# Reshaping a nanobody interface with FliT

The target is the flagellar protein FliT from an unclassified Pseudoalteromonas: MSAKLLSQLSHNLLKVKECAAYEDFDSAQSAIISVDNTIREVFSKPAELSEEDKVFLVNFLQQFDQVMLEINIKKADTAKELGVHMRTQKKINIYKSIK

The starting binder is a nanobody (VHH): QVQLVESGGGLVQAGGSLRLSCAASRRLDDFISIAWFRQAPGKEREFVAKIYIALDITTYGDSVKGRFTISRDKGKNTVYLQMDSLKPEDTAVYYCAAGRNLLASKISEYYDYWGQGTQVTVSS

Predicted structure:
Amino acid sequence: MSAKLLSQLSHNLLKVKECAAYEDFDSAQSAIISVDNTIREVFSKPAELSEEDKVFLVNFLQQFDQVMLEINIKKADTAKELGVHMRTQKKINIYKSIK
Amino acid sequence: QVQLVESGGGLVQAGGSLRLSCAASRRLDDFISIAWFRQAPGKEREFVAKIYIALDITTYGDSVKGRFTISRDKGKNTVYLQMDSLKPEDTAVYYCAAGRNLLASKISEYYDYWGQGTQVTVSS
């Protein structure tokens, strides 16, 4: 188990929330990429996770899903307010570019 | 090339049960998550349930919590959706989707691979 990896998840989730609140979606994207990379590392060694680590991850993933929904809505509203002609989930391409 | 094939759909009376299967052409461990979505005629595609493959962590949409269960057998390339206490409003085409990264959350646009769907019809 790496307490460092779980701490990184918490830190980067907070950063995603903060960046999204200031509509800094470029910085939010960087934090989301860090979350994805860290989760992949955690998932690559599942036998090293304690029961407490698994409880943390369940709660973390639920929070992350909620944050992503809120970002998706907020980014779409921001594009609409700036007079952007089209609003679709495709206009929020930061998520697909992470691949 | 990834292929997902849903099965187990059909006609069932309200209060009944169905079990859907999603068979993948690749190992499930190649994905971070497998999810079920559904779409009723004239409505937007709706998140139903998701399983994170590495730890079998599950998440559900609010309308199905307590009635539906997503699961899989370790070592198999198949994910299941057990649907109990079915209601007419559960009538829809059910789609299996697979995501390679964490963006594949509850938002259908971020899933990389999709099945063709299986019809579930719940009569009153």

The site is largely helical. The nanobody's CDR2 loop covers a hydrophobic patch around target F43 and L61, with binder K50 forming a salt bridge to target D65. CDR3 meets a mixed surface that includes target D36, I39, F64, M68 and N72.

Numbering runs sequentially along each chain, not by an antibody scheme. All structures and binding changes here are computed predictions, not laboratory measurements.

## Y52→F + D112→Y

Together, Y52→F and D112→Y are predicted to diminish binding sharply. In the starting design, Y52 hydrogen-bonds to target D65, and D112 pairs with target K99. The changes remove the hydroxyl and the charge behind those contacts, but the variant cannot be placed reliably, so the cause is uncertain. The starting design remains the current lead.

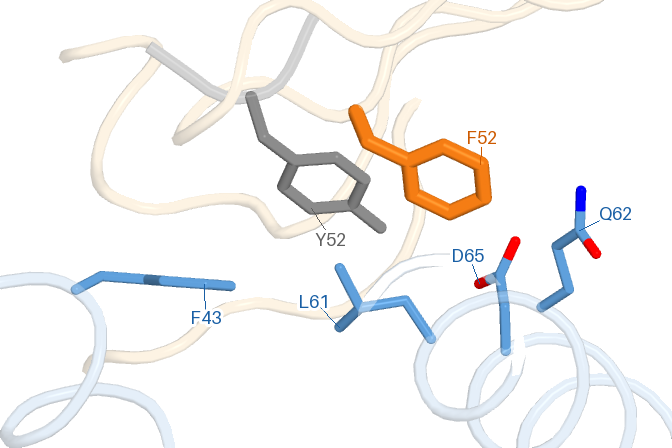
Y52→F is shown with target F43, L61, Q62 and D65, with the old side chain gray, the new one orange and target residues blue. Throughout, dashed lines are the polar contacts of just the one model drawn; the text counts only contacts that most of the models share.

## L55→E + I57→V

The variant L55→E + I57→V is predicted to bind far worse and is dropped. L55 normally rests against target F43, P46 and L49, and I57 against target L57, V58 and L61. No dependable complex emerges, but adding a charge and shortening a side chain plausibly both suit this greasy patch poorly.

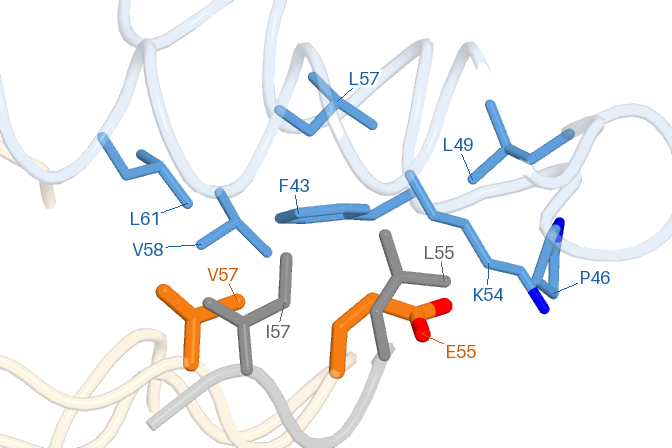
L55→E and I57→V appear among target F43, P46, L49, L57, V58 and L61.

## L102→D + Y110→V

With L102→D + Y110→V, the modelled interface deteriorates. L102 lies against target V35, D36, I39 and F64, whereas aspartate finds no lasting partner, perhaps repelled by target D36. V110 still touches target Y95 but lacks tyrosine's hydrogen bond to target N72. The binder shifts, and neither change is kept.

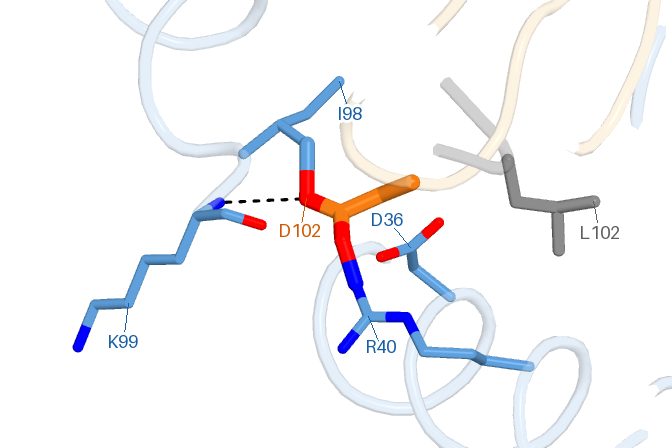
L102→D is shown near target D36, R40, I98 and K99, with the old binder laid onto the new pose.

## L55→I + D112→W

For L55→I + D112→W, the predicted effect is strongly negative, so the current lead stands. I55 reaches target F43 and L49 but misses P46, and W112 gives up the salt bridge to target K99. As the binder moves, CDR3 also loses touch with target I39 and L69. Either change could be responsible.

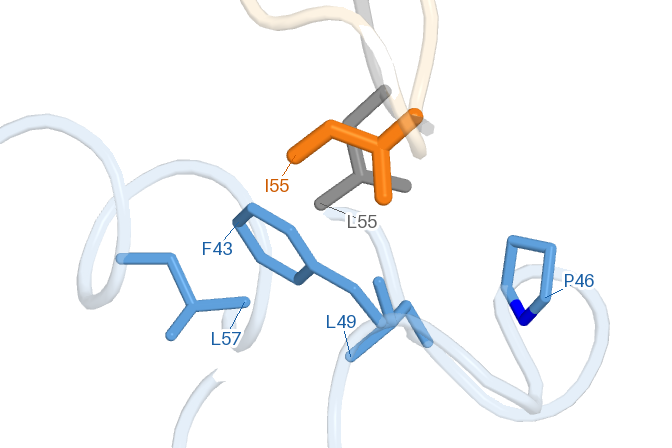
L55→I is drawn beside target F43, P46, L49 and L57.

## N101→S + L102→I

The pair N101→S + L102→I is predicted to boost binding, and this variant becomes the current lead. Position 101 only grazes target D36 and R40, before and after. I102 keeps the backbone hydrogen bond to target D36 and the packing against target D36, I39 and F64, though not V35.

The gains appear further along CDR3: S105 hydrogen-bonds to target D65, and both S105 and I107 meet target M68. The loop may be seated better, although binder I57 loses target L57.

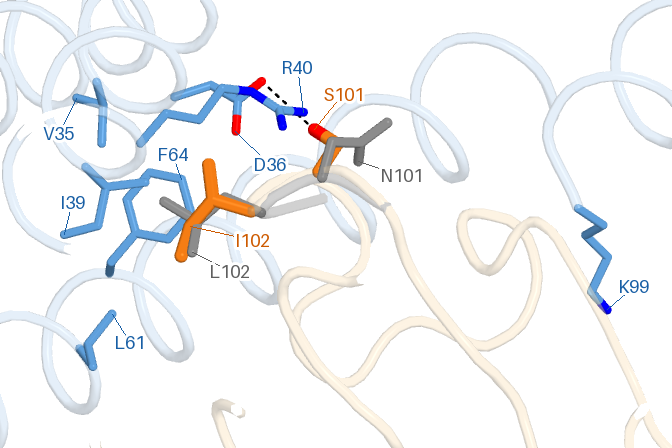
N101→S and L102→I appear with target V35, D36, I39, R40, L61 and F64.

## Y52→S

On its own, Y52→S is predicted to diminish binding greatly and is discarded. In the current lead, the tyrosine lies against target F43 and L61. Serine holds no consistent contact, the binder shifts, and binder L55 and S105 lose packing too. This suggests that the ring helps position both loops.

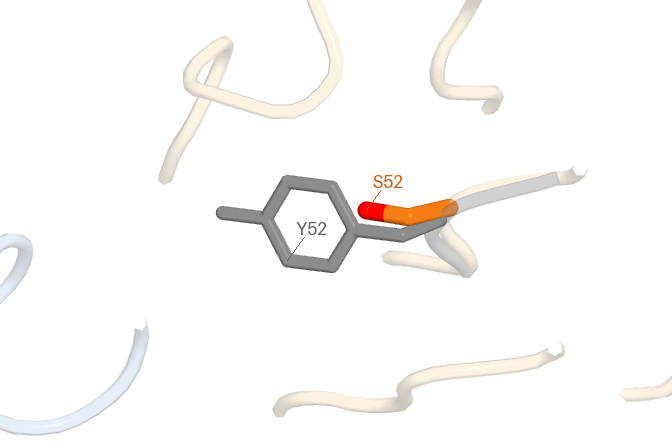
Y52→S is shown with the old binder laid onto the new pose and no target residue close enough to draw.

## S101→W + Y110→R

Combining S101→W with Y110→R makes the modelled interface deteriorate severely, and both are set aside. S101 only brushes target D36 and R40, while Y110 sits against target M68 in the current lead. Tryptophan may crowd the loop, and arginine may suit methionine poorly, but there is no trustworthy arrangement to check either idea against.

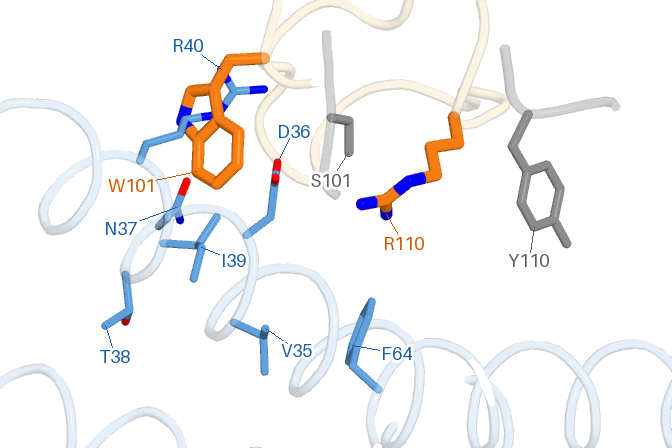
S101→W and Y110→R are laid onto the earlier design's pose, near target V35, D36, I39, R40 and F64.

## I107→Q + E109→Q

The variant I107→Q + E109→Q is predicted to bind worse and is not kept. I107 touches target M68 and N72; glutamine gains a hydrogen bond to N72 but leaves M68. Position 109 goes from no regular contact to skimming target N72. In the shifted complex, S105 and Y110 also lose target M68, and S105 its bond to target D65. The new hydrogen bond apparently cannot repay these losses.

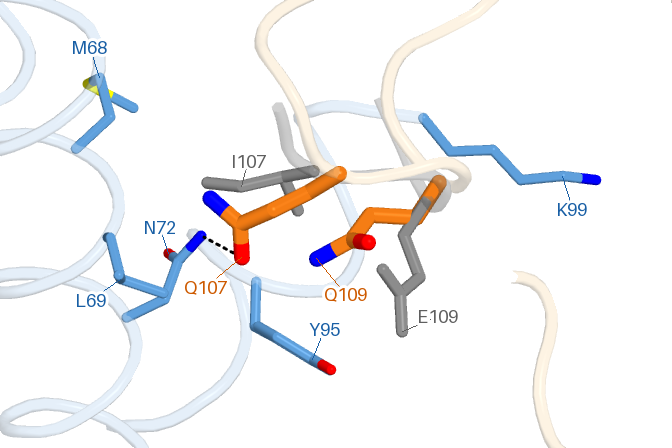
I107→Q and E109→Q are drawn with target M68, L69, N72, Y95 and K99.

## G99→A

The predicted effect of G99→A is positive, and it joins the current lead. Neither glycine nor alanine makes a stable target contact here. Nearby, L103 gains packing against target D36, while Y110 leaves target M68. Alanine restricts the backbone more than glycine does, so it may help indirectly by steadying CDR3.

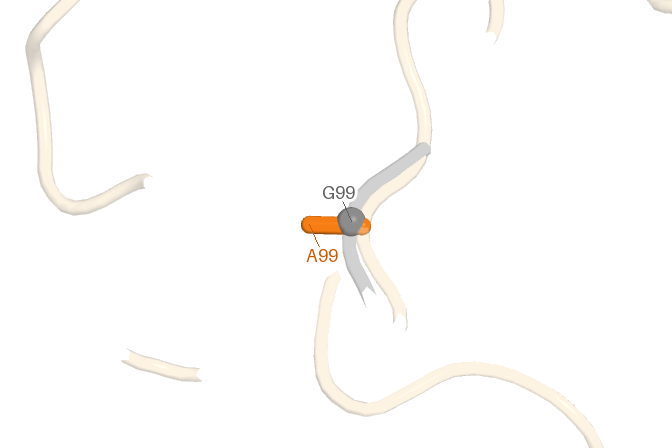
G99→A is shown with no target residue near enough to draw.

## S105→G + I107→V

Trimming two side chains with S105→G + I107→V is predicted to diminish binding. Glycine loses serine's hydrogen bond to target D65 and its packing against target M68. V107 touches target L69 and N72 but falls short of M68. Losing hold of that helix is a likely cost, and the current lead is unchanged.

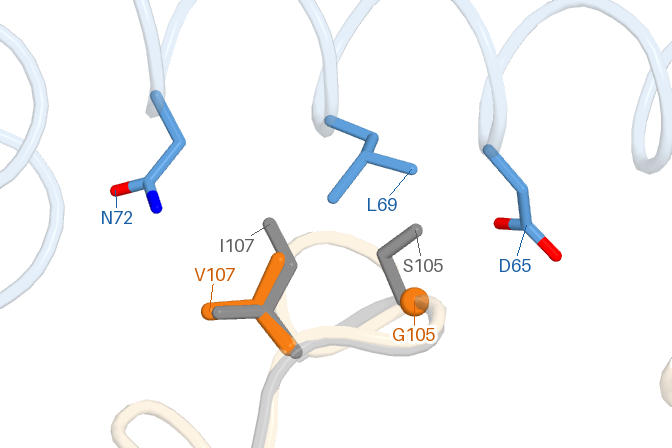
S105→G and I107→V appear with target D65, L69 and N72, with the old binder laid onto the new pose.

## T59→K + Y110→E

With T59→K + Y110→E, the nanobody is predicted to bind much worse, and both changes are dropped. K59 forms a salt bridge to target D65, which threonine hardly reaches. However, E110 loses tyrosine's hydrogen bond to target N72, S105 loses its contacts with target D65 and M68, and L103 leaves target D36. The lysine may compete with S105 for the same carboxylate.

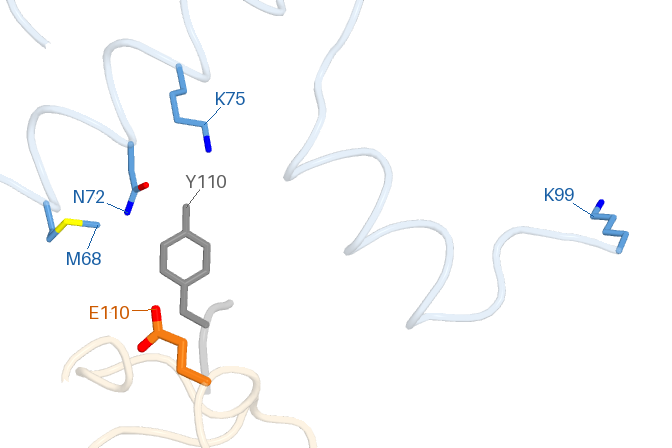
Y110→E is drawn with target M68, N72, K75 and K99.

## D56→S

D56→S leaves predicted binding essentially unchanged. Although its neighbours L55 and I57 both engage FliT, neither aspartate nor serine at position 56 does so consistently, which fits the neutral result. The current lead keeps D56.

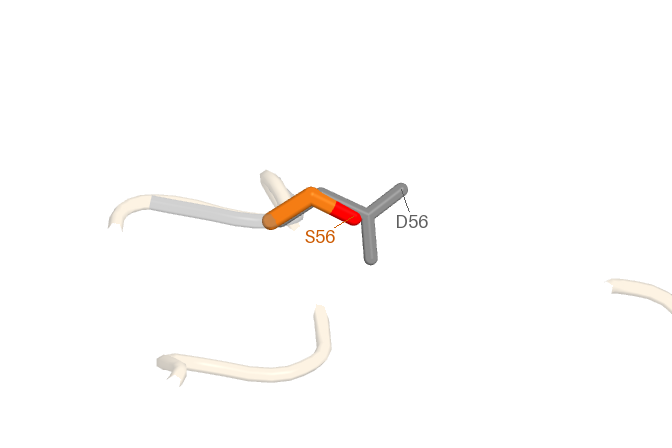
D56→S is shown without target residues, as none is close enough.

## L55→G + S101→N

Under L55→G + S101→N, the modelled interface deteriorates greatly, and the variant is abandoned. Glycine gives up leucine's packing against target F43, P46 and L49, leaving only faint contact with target L49 and K54. S101 hydrogen-bonds to target D36 in the current lead, while asparagine meets target Y95 in a displaced complex. Both loops lose a foothold, so both changes may contribute.

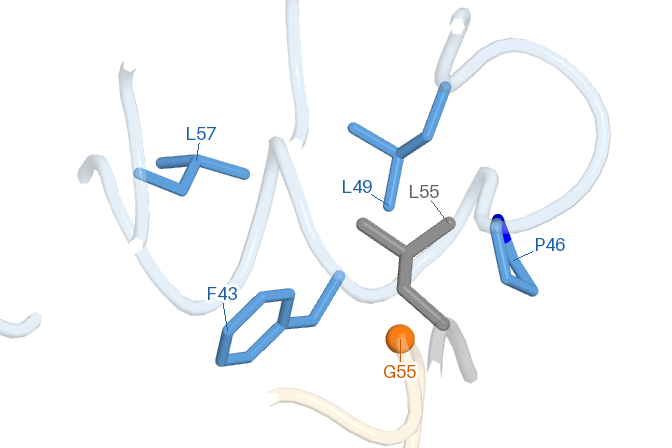
L55→G appears beside target F43, P46, L49 and L57.

## I102→N + Y110→F

I102→N + Y110→F has a large negative predicted effect and is not carried forward. I102 nestles among target D36, I39, L61 and F64; polar asparagine leaves this mostly hydrophobic spot for target Y95 as the binder shifts. F110 lies against target M68 and Y95 but has no hydroxyl to offer target N72. Binder S101 also loses its bond to target D36.

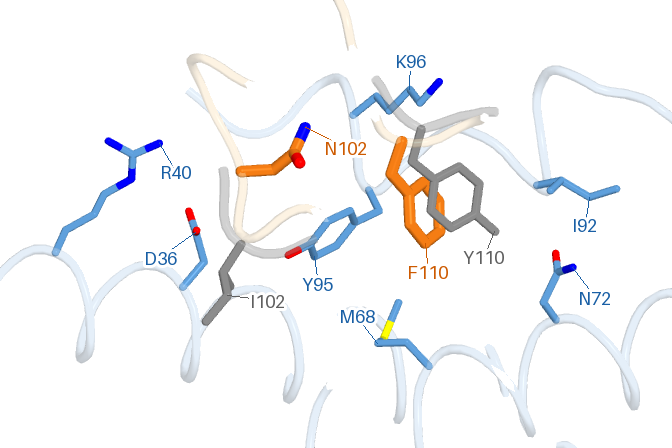
I102→N and Y110→F are shown with target D36, R40, M68, N72 and Y95.

## I57→Y + S101→L

The variant I57→Y + S101→L is predicted to bind worse, so the current lead stays. Y57 retains contact with target V58 and L61 and adds a hydrogen bond to target Q62. L101 trades serine's hydrogen bond for packing against target D36 and I98. Meanwhile Y52 loses target F43, and L55 loses target P46 and L49, suggesting that the added bulk pushes CDR2 out of place.

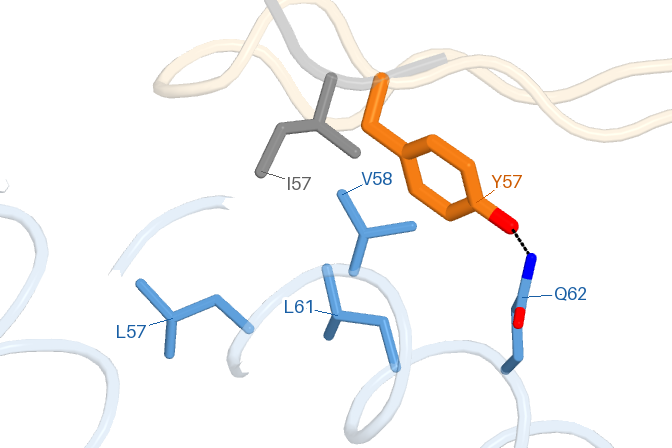
I57→Y is drawn with target L57, V58, L61 and Q62.

## R100→L + L103→A

With R100→L + L103→A, the modelled interface improves, and the variant becomes the current lead. Position 100 bonds to target R40 through its backbone, so leucine preserves that link while removing a possibly repulsive positive charge. A103 only skims target I32, F64 and M68, where leucine presses against target I32 and D36. Binder I107 gains target L69, perhaps because the loop settles differently. The two contributions cannot be separated.

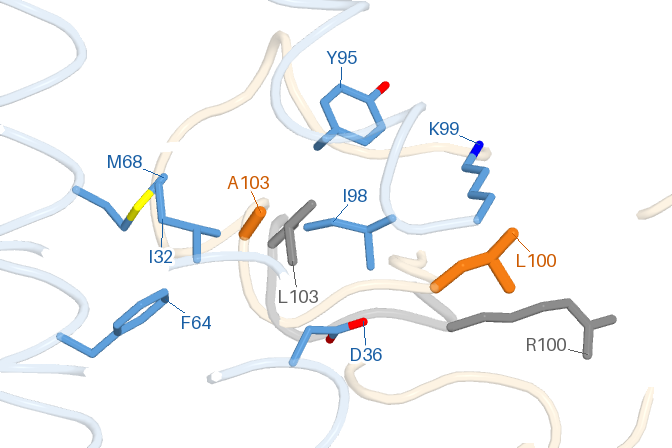
R100→L and L103→A appear with target I32, D36, F64, M68 and Y95.

## The resulting design

The best design carries G99→A + R100→L + N101→S + L102→I + L103→A, all in CDR3. It is predicted to bind far better than the starting nanobody, and its interface is modelled with confidence.

Its sequence is: QVQLVESGGGLVQAGGSLRLSCAASRRLDDFISIAWFRQAPGKEREFVAKIYIALDITTYGDSVKGRFTISRDKGKNTVYLQMDSLKPEDTAVYYCAAALSIAASKISEYYDYWGQGTQVTVSS

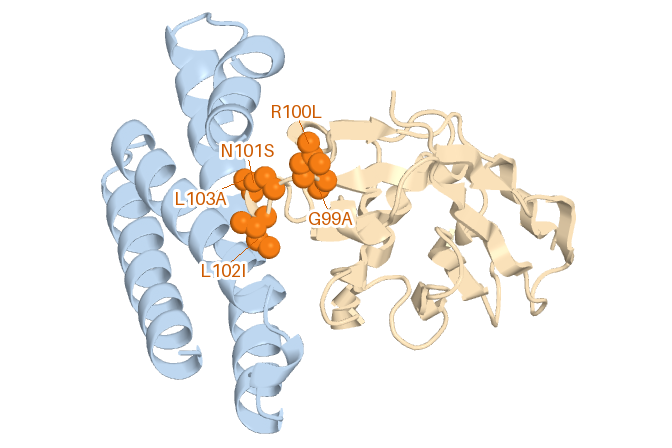
The whole final complex shows FliT in pale blue and the nanobody in pale orange, with side chains that differ from the start as orange spheres.

## What FliT wants from a binder

The predictions favor hydrophobic cover over target F43, P46, L49, V58 and L61. The binder supplies it with aromatic Y52 and aliphatic L55 and I57, helped by its own I32 and A54. The evidence is cleanest for Y52, the only one of these changed alone.

In CDR3, they favor an aliphatic residue at 102 against target I39, L61 and F64, with backbone bonds from 100 and 102 to target R40 and D36. Small residues at 99, 101 and 103 and an uncharged one at 100 accompany the gains, though only alanine at 99 is tested in isolation.

Along the helix bearing target D65, M68 and N72, the favored pattern mixes polar and nonpolar contacts. The binder's positive K50 and the hydroxyl of S105 engage D65, hydrophobic I107 covers M68, and the hydroxyl of Y110 reaches N72.

The predictions argue against shrinking binder positions 52 or 55, putting polar or charged groups at 55, 102 or 107, adding bulk at 101, and replacing S105 or Y110. Most of these warnings rest on paired changes. They also caution against accepting a new hydrogen bond or salt bridge at the price of existing packing.